Target, a DUF4878 domain-containing protein from an unclassified Campylobacter: MKKVFLSAIAMVFLAGCGQSPEEVVKSYVDSVGCKGDIEKGASLVYLSESQMKDEATKRKVESKLDSMSGTTTRDAMRRGGCKTIEITDKNIGKDAGRMKVKITFGDGTTEELDARVRKNHQGDWKVVWR

Starting nanobody, numbered sequentially rather than by an antibody scheme: DVQLVESGGGLVQPGGSLRLSCAASGFTFSLKYMGWFRQAPGKEREFIGAIRTSDGSTFYAVSEWGRFTISRDNSKNTLYLQMNSLRPEDTAVYYCAATRSGFGGLFDNFDYWGQGTLVTVSS

This is the structural model for those sequences.
Amino acid sequence: MKKVFLSAIAMVFLAGCGQSPEEVVKSYVDSVGCKGDIEKGASLVYLSESQMKDEATKRKVESKLDSMSGTTTRDAMRRGGCKTIEITDKNIGKDAGRMKVKITFGDGTTEELDARVRKNHQGDWKVVWR
Amino acid sequence: DVQLVESGGGLVQPGGSLRLSCAASGFTFSLKYMGWFRQAPGKEREFIGAIRTSDGSTFYAVSEWGRFTISRDNSKNTLYLQMNSLRPEDTAVYYCAATRSGFGGLFDNFDYWGQGTLVTVSS
């Protein structure tokens, strides 16, 4: 895993390709839902080219994520923490896709979610929020 | 096992206000989020916002504009959408939705849907 991560980092610099859509969805759920890392979570949300230039939009995204994360992380902690995040189904095209995500908590309970992803103008996969 | 029924739609003049209601019935104890969506003719269904049933926290779409307010009457299990300063582009069918998923807010995923109520902002 760690050797693969180092290779992926190098590729991101040269190709502009980042994480796979599966990795983006898992990272978003982990950062916002499980850990409260809002800056990382906000970077994974789809924004159009014009929205990326708008600081007010970026702040609204961070504010919404912060509000949601406060309650989801508390809920996750009460359930023994997030143990696994799995993609259980996917249909991913060239520039957009859908996935089913399963979170398993320490107490054995689960959450199942439908995620949507889209490739932005820079070629990076992002989570579609709406 | 969960039924959602919207009401309060109708014809309103530009600049006017309207309050939509959504009555929830059935196994409502397990609902974690309730929210509002809308769909204008020829457009994709659009998320407006949601409320977490456990603590009343509200969440609005990124394009949120401050003209709409979501609230809930816990004693009546009724969700409201207050719409102010209405414009012709607000014309749409408005849907109430709900989910049992505690993490559903992360992706605005909802399992139960009402039939919709039409709001027409006329000129």
């Amino acid at each position: 895993m760690k050797k693969v991560f180092l290779s992926a980092i190098a590729m991101v610099f040269l190709a502009g390709c980042g994480q796979s859509p599966e990795e983006v969805v898992k990272s978003y759920v982990d950062s916002v839902g499980c850990k409260g890392d809002i800056e990382k979570g906000a970077s994974l949300v789809y924004l159009s080219e014009s929205q990326m230039k708008d600081e007010a939009t970026k702040r609204k995204v961070e504010s919404k994520l912060d509000s949601m994360s406060g309650t989801t992380t508390r809920d996750a902690m009460r359930r023994g923490g997030c143990k696994t995040i799995e993609i259980t189904d996917k249909n991913i095209g060239k520039d957009a896709g859908r996935m089913k995500v399963k979170i398993t908590f320490g107490d054995g309970t689960t959450e199942e979610l439908d995620a949507r992803v889209r490739k932005n103008h820079q070629g990076d996969w992002k989570v579609v929020w709406r | 096992d969960v039924q959602l029924v919207e009401s309060g739609g109708g014809l309103v003049q530009p600049g006017g206000s309207l309050r939509l209601s959504c009555a929830a019935s059935g196994f409502t104890f397990s609902l974690k989020y309730m929210g509002w969506f809308r769909q204008a003719p020829g457009k994709e269904r659009e998320f407006i916002g949601a409320i977490r049933t456990s603590d009343g926290s509200t969440f609005y779409a990124v394009s949120e504009w401050g003209r709409f307010t979501i609230s809930r009457d816990n004693s009546k299990n009724t969700l409201y959408l207050q719409m102010n300063s209405l414009r012709p582009e607000d014309t749409a069918v408005y849907y109430c939705a709900a989910t049992r998923s505690g993490f559903g807010g992360l992706f605005d995923n909802f399992d139960y849907w009402g039939q919709g109520t039409l709001v027409t902002v006329s000129s």

All structures and binding effects here were model predictions, and experiments might show something different.

Step 1 made F103V in CDR3, and predicted binding was worse than for the starting design. The binder's Phe103 had rested against the target's Gly33, Thr72, Ile103, Phe105, Glu111 and Leu113, a largely nonpolar patch between helices and strands. The valine variant could not be placed reliably, so its contacts were unknown. A short, branched side chain probably could not fill the space the ring had occupied. Phe103 stayed.

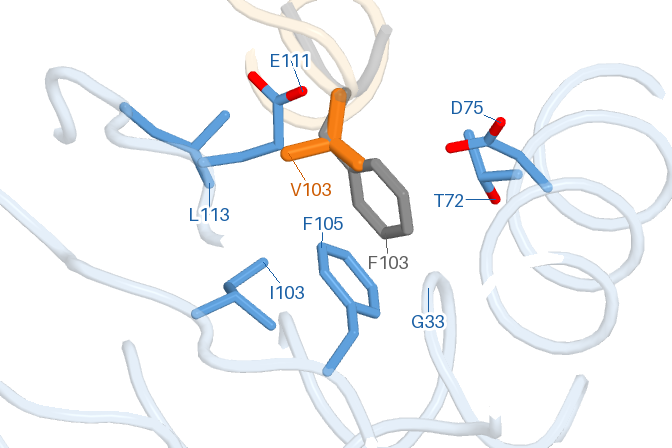
F103V, with the old side chain in gray, the new one in orange and target residues in blue, including Gly33, Thr72, Ile103, Phe105 and Leu113. The close-ups each come from a single predicted structure, whose polar contacts are dashed; the discussion ignores those that don't recur across predictions.

With D55L, F103Y and F107W made together in step 2, predicted affinity slipped. The binder's Asp55 had had no consistent partner, while Phe103 occupied its patch and Phe107 lay against the target's Tyr28, Val29, Leu113, Ala115 and Val127. Again no trustworthy pose emerged. An added hydroxyl or a larger ring may have fitted these greasy surfaces poorly, but no single replacement could be blamed, and all were dropped.

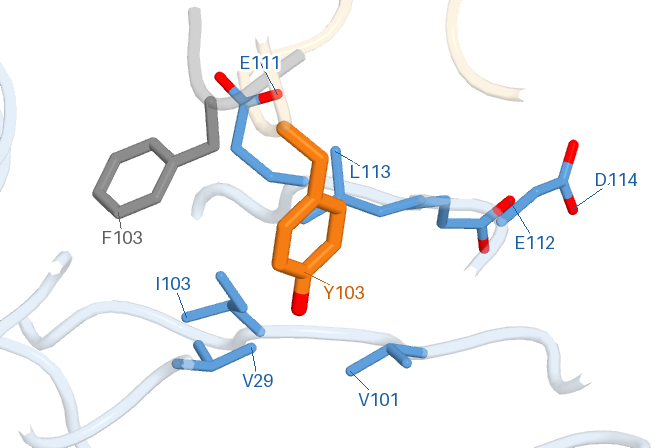
F103Y laid onto the earlier design's pose, near target residues including Val29, Ile103, Glu111 and Leu113.

Step 3, R52Y in CDR2, seemed to help predicted binding greatly. Arg52 had only grazed the target's helical Thr71, whereas Tyr52 settled against it. Elsewhere the binder's Lys32 gained a salt bridge to target Asp75, and its Phe59 and Phe103 reached target Lys64 and Val29, respectively. A flat ring can cover a threonine methyl group well, though the benefit may also have come from these wider adjustments. This became the running best.

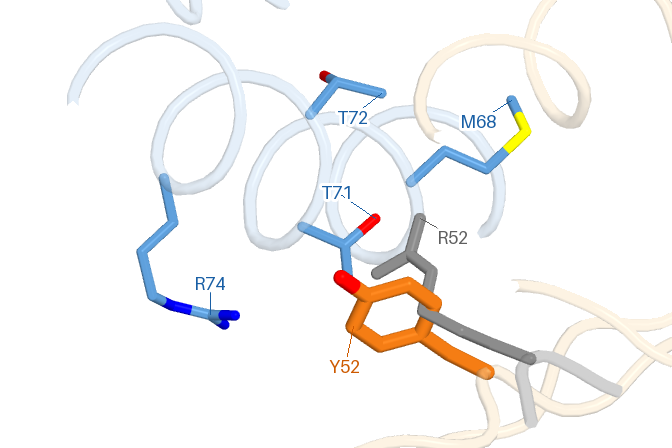
R52Y beside the target's Met68, Thr71, Thr72 and Arg74.

For F29S, Y52R and G105L in step 4, computed binding was about unaltered. Binder position 29 had no lasting contact either way. Arg52 now lay against target Thr71 and hydrogen-bonded to it, and Leu105 leaned on target Met68, which glycine had hardly reached. The salt bridge to target Asp75 disappeared, as did the backbone hydrogen bond from binder Gly102 to target Glu111. Gains and losses may have cancelled, and the running best stood.

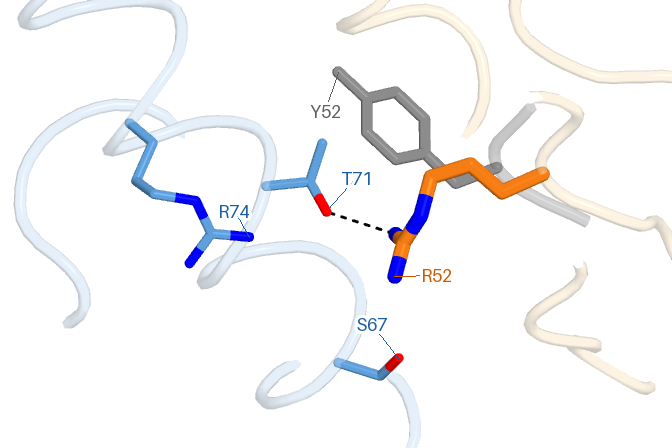
Y52R with the target's Ser67, Thr71 and Arg74.

In step 5, S57Y sharply reduced modelled binding. Ser57 in CDR2 had brushed the target's Ser67, but the tyrosine found no stable partner, and the binder's nearby Phe59 lost its hold on target Met68. The ring may have disturbed how CDR2 sat in this particular design, although such modest contact changes did not fully explain so large a drop. Ser57 was retained.

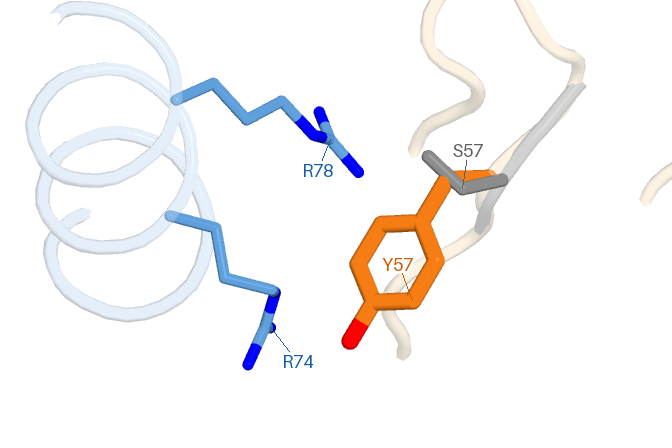
S57Y, with the old binder laid onto the new pose, near the target's Arg74 and Arg78.

Step 6 looked at G105A, which impaired predicted binding. The added methyl group in CDR3 met the target's Met68. Binder Phe59 moved from target Lys64 to Ser67, binder Phe47 took up Lys64, and binder Tyr52 gained a hydrogen bond to target Asp75. Extra contacts therefore did not mean a better design. Glycine may have allowed a loop shape or close approach that a side chain hindered, and it was kept.

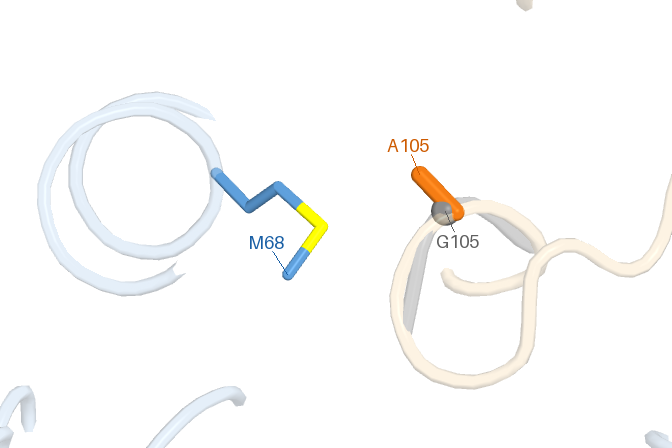
G105A next to the target's Met68.

Step 7 combined S57G, L106N and D108Y, and was predicted far worse than the running best. The binder's Leu106 had nestled among the target's Tyr28, Val29, Val32, Gly33 and Thr72, with backbone hydrogen bonds to Tyr28 and Trp129. Binder Asp108 had formed a salt bridge with target Lys64, and Ser57 had contributed little contact. The variant's placement was too uncertain to read. A polar amide on a hydrophobic surface and a ring replacing the acid were both plausible costs, but could not be separated. Nothing was kept.

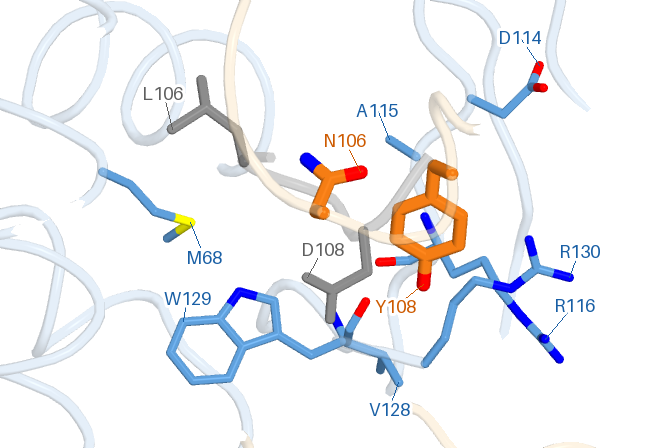
L106N and D108Y laid onto the earlier design's pose, with target residues including Met68, Asp114, Trp129 and Arg130.

When step 8 made K32V, Y52S and G102N, predicted affinity was roughly preserved. Val32 gave up the salt bridge to target Asp75, and Ser52 lost the packing against target Thr71. In CDR3, Asn102 reached both of those residues and hydrogen-bonded to Asp75, in place of glycine's backbone bond to target Glu111. Binder Phe103 also lost some neighbours. One loop may have covered for the others along this helix, but the running best was unchanged.

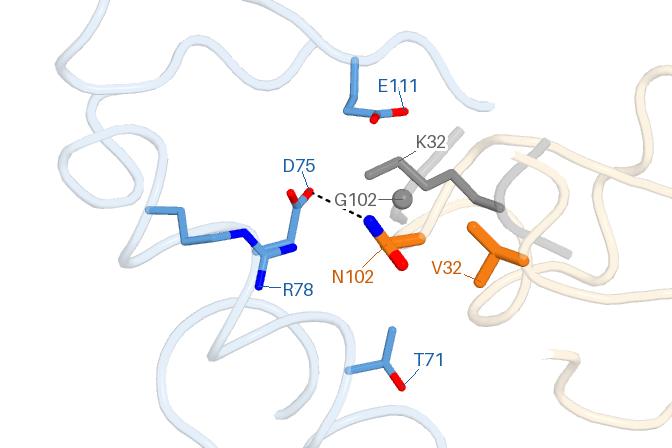
G102N and K32V with the target's Thr71, Asp75, Arg78 and Glu111.

Step 9, S101T, seemed to hurt predicted binding severely. Ser101 in CDR3 had hydrogen-bonded to Glu111 on a target strand, whereas Thr101 merely lay against it. Threonine keeps the hydroxyl, but its extra methyl restricts how that group can point, which may have turned it away from the carboxylate. Serine stayed.

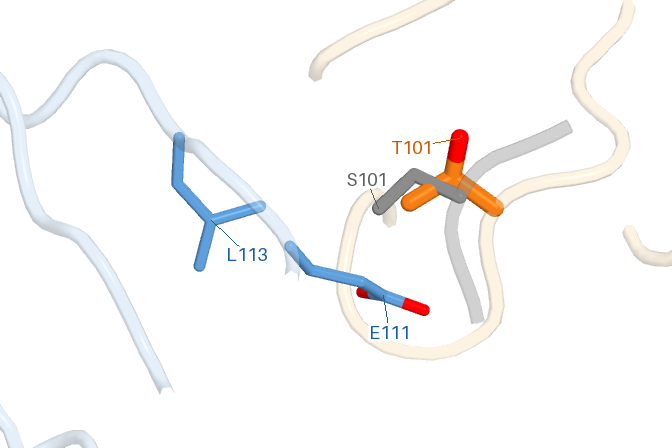
S101T beside the target's Glu111 and Leu113.

Computed binding for step 10, with Y52R, G102L and D108G, was essentially unaltered. Arg52 stayed against target Thr71 and hydrogen-bonded to the backbone of target Ser67, while Leu102 covered target Thr71 and Asp75 without glycine's bond to Glu111. Gly108 surrendered the salt bridge to target Lys64 and only skimmed Trp129 and Arg130. Binder Lys32 lost its bridge too. New packing, including binder Phe47 against target Trp129, may have offset the lost charge pairs. The set was not adopted.

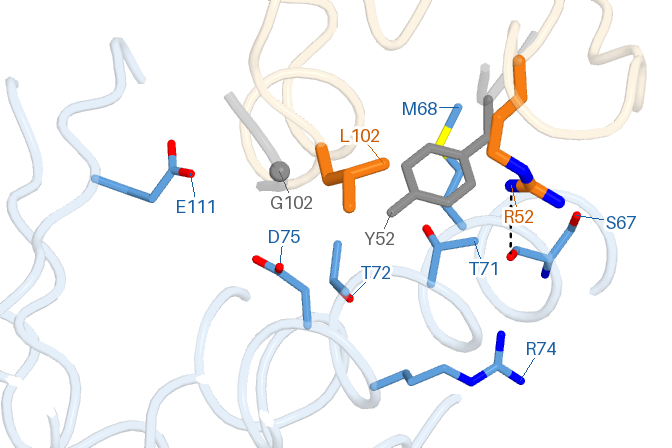
Y52R and G102L among target residues including Ser67, Thr71, Asp75 and Glu111.

In step 11, G105F reduced expected binding. The new ring lay on the target's Met68, while the binder's Phe59 left Met68 and Lys64 for target Ser67. Binder Tyr33 gained target Thr71, and binder Tyr60 made a backbone hydrogen bond to Ser67. As with alanine, filling this space appeared to rearrange neighbouring contacts to no advantage, so Gly105 remained.

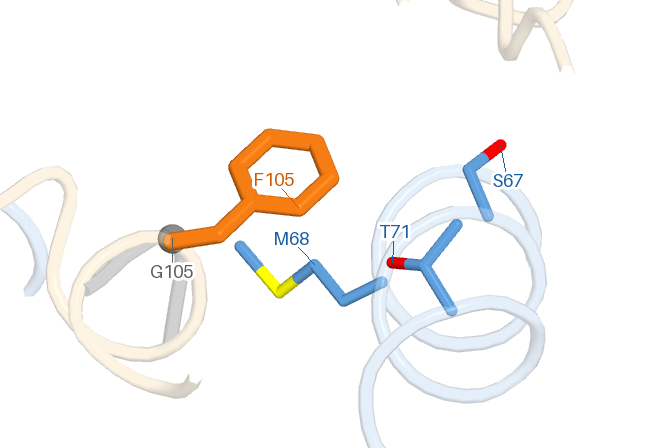
G105F with the target's Ser67, Met68 and Thr71.

Step 12 examined G102A, G105L and D108G, which together hardly moved predicted binding. Ala102 kept the backbone bond to target Glu111 and added contact with Asp75. Leu105 touched target Met68 and Trp129, with a backbone hydrogen bond to the latter, and binder Phe47 also reached Trp129. Gly108 again lacked the bridge to target Lys64. Removing that side chain might have made room for the leucine, but this was not tested alone. None was carried forward.

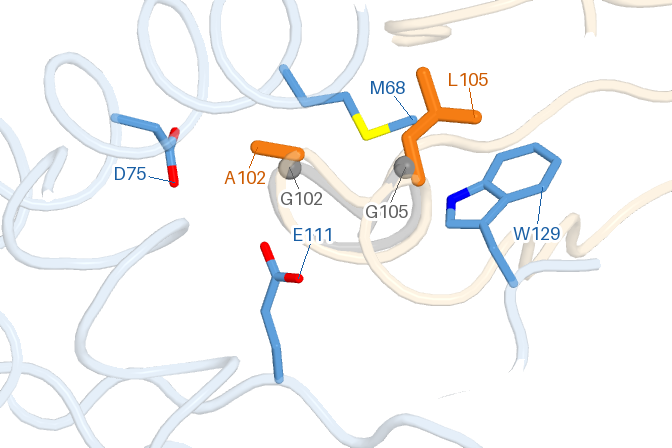
G102A and G105L near the target's Met68, Asp75, Glu111 and Trp129.

Step 13 made Y33V in CDR1, and was predicted better than the running best. Tyr33 had only glanced off the target's Met68, Thr71 and Thr72, and Val33 made no persistent contact. The gains lay elsewhere: binder Asp55 hydrogen-bonded to target Thr71, the backbone of binder Thr58 bonded to target Ser67, and framework Val62 met target Val61. The bridge to target Asp75 and a contact with target Cys34 were lost. Trimming a poorly engaged ring perhaps let CDR2 settle against the helix. Val33 joined Tyr52 in the running best.

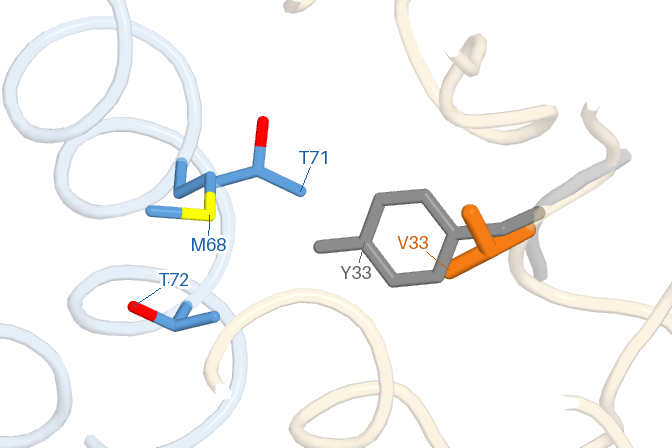
Y33V with the target's Met68, Thr71 and Thr72.

With G105L made alone in step 14, modelled affinity fell. Leu105 reached target Met68, but the newly gained hydrogen bonds from binder Asp55 and Thr58 vanished, and binder Phe103 parted from target Val29. Alanine, phenylalanine and leucine had now each gained Met68 as single replacements and each fared worse, suggesting that glycine's small size or flexibility was worth more than that contact. Gly105 stayed.

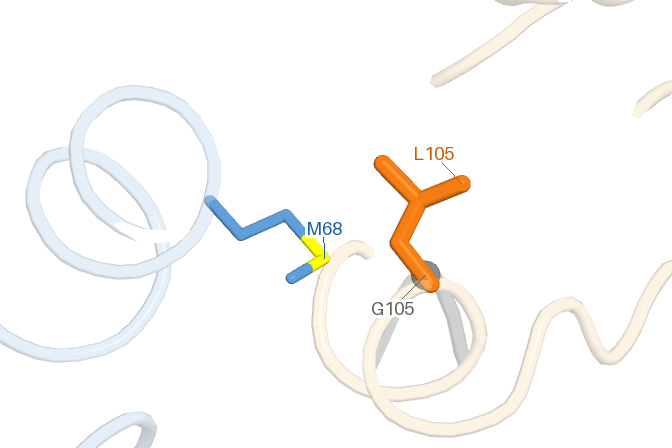
G105L beside the target's Met68.

Step 15, with S57Y, G102L and D108E, seemed to help predicted binding. Tyr57 lightly touched target Thr71 and Arg74. Leu102 added packing against target Thr72 and Asp75 while keeping the backbone bond to Glu111. The longer Glu108 preserved the bridge to target Lys64 and the contact with Trp129, and also reached Arg130. Binder Tyr52 gained a hydrogen bond to the backbone of target Met68, though binder Thr58 lost its bond. All three replacements entered the running best, with no way to assign the credit. S57Y had been very costly alone, so its effect either depended on context or was outweighed here.

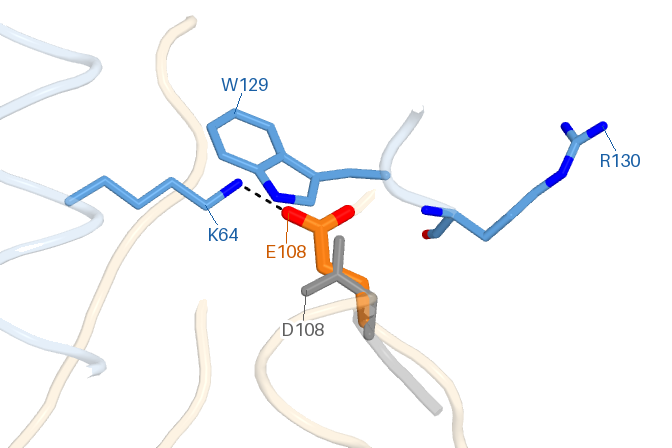
D108E with the target's Lys64, Trp129 and Arg130.

For E108F in step 16, computed binding was much weaker. The ring kept contact with target Trp129 and Arg130 and added Met68, but could not pair with Lys64. Binder Tyr52 lost its bond to the Met68 backbone, and binder Asp55 and Val62 lost packing against target Thr71 and Lys60, respectively. Since glycine here had been tolerated in combinations, lost charge was probably only part of the cost, with bulk unsettling the neighbouring interface. Glu108 was kept.

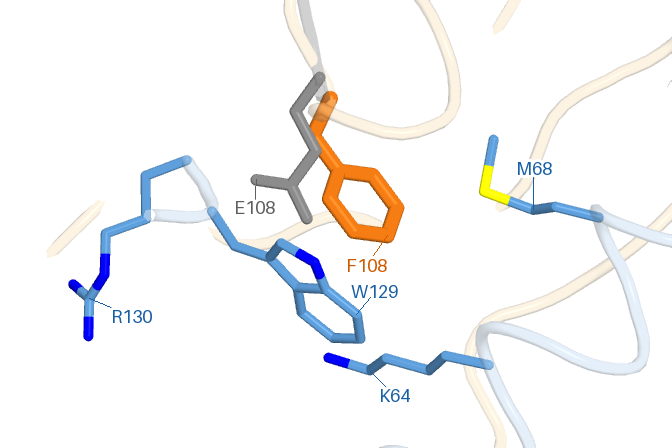
E108F among the target's Lys64, Met68, Trp129 and Arg130.

In step 17, E108Y greatly reduced predicted binding. Tyr108 lay against target Met68 and Trp129, and its hydroxyl did not stand in for the salt bridge to Lys64. Binder Tyr52 and Asp55 suffered the same losses as with phenylalanine, while binder Val62 came away from target Val61. This supported the inference that an aromatic ring suited the site poorly, and the replacement was discarded.

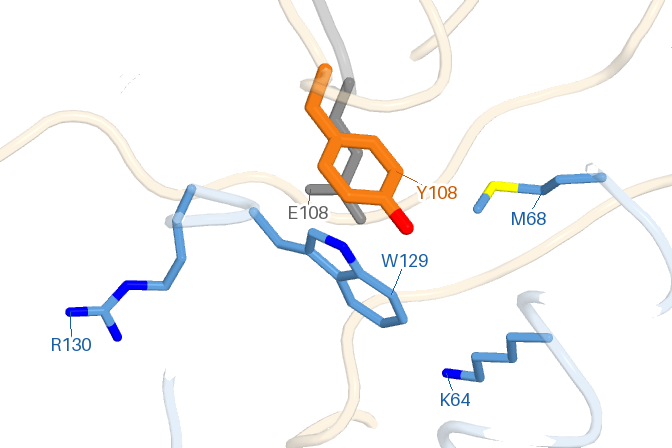
E108Y among the target's Lys64, Met68, Trp129 and Arg130.

The overall best was the design from step 15, carrying Y33V, R52Y, S57Y, G102L and D108E. It was predicted to bind far better than the start, with a confidently modelled interface.

Final sequence: DVQLVESGGGLVQPGGSLRLSCAASGFTFSLKVMGWFRQAPGKEREFIGAIYTSDGYTFYAVSEWGRFTISRDNSKNTLYLQMNSLRPEDTAVYYCAATRSLFGGLFENFDYWGQGTLVTVSS

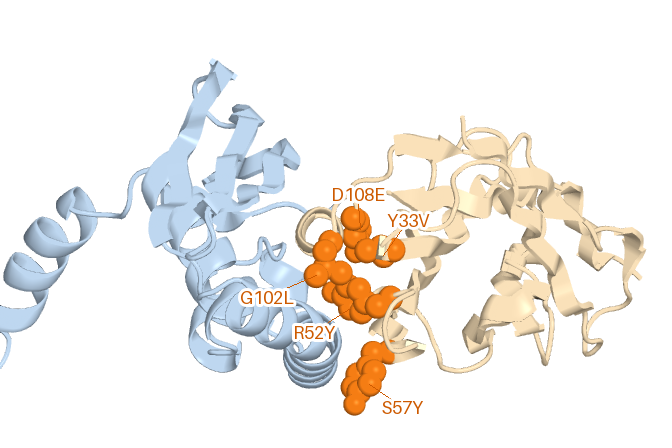
The whole final complex, with the target in pale blue, the binder in pale orange and side chains that differ from the start as orange spheres.

The predictions favored a hydrophobic CDR3 core of Phe103, Leu106 and Phe107, set against the target surface around Tyr28, Val29, Thr72, Ile103 and Leu113. Every variant that altered this core fared worse, though only binder position 103 was changed alone. Around it they favored serine rather than threonine at 101, glycine at 105, and an acid rather than an aromatic ring at 108, facing target Lys64. Position 102 accepted larger side chains in combinations, with leucine reaching the target helix, and the untested Asn109 held target Asp114.

Along the helix bearing target Met68 and Thr71, the predictions favored the binder's Tyr52, supported by Asp55 and Phe59, with valine rather than tyrosine at 33. Tyr52 was replaceable when other changes accompanied its loss, and Tyr57 had support only as part of a set. They argued against adding bulk at binder positions 105 or 108 merely to touch Met68, since each such single replacement cost contacts elsewhere and lowered predicted binding.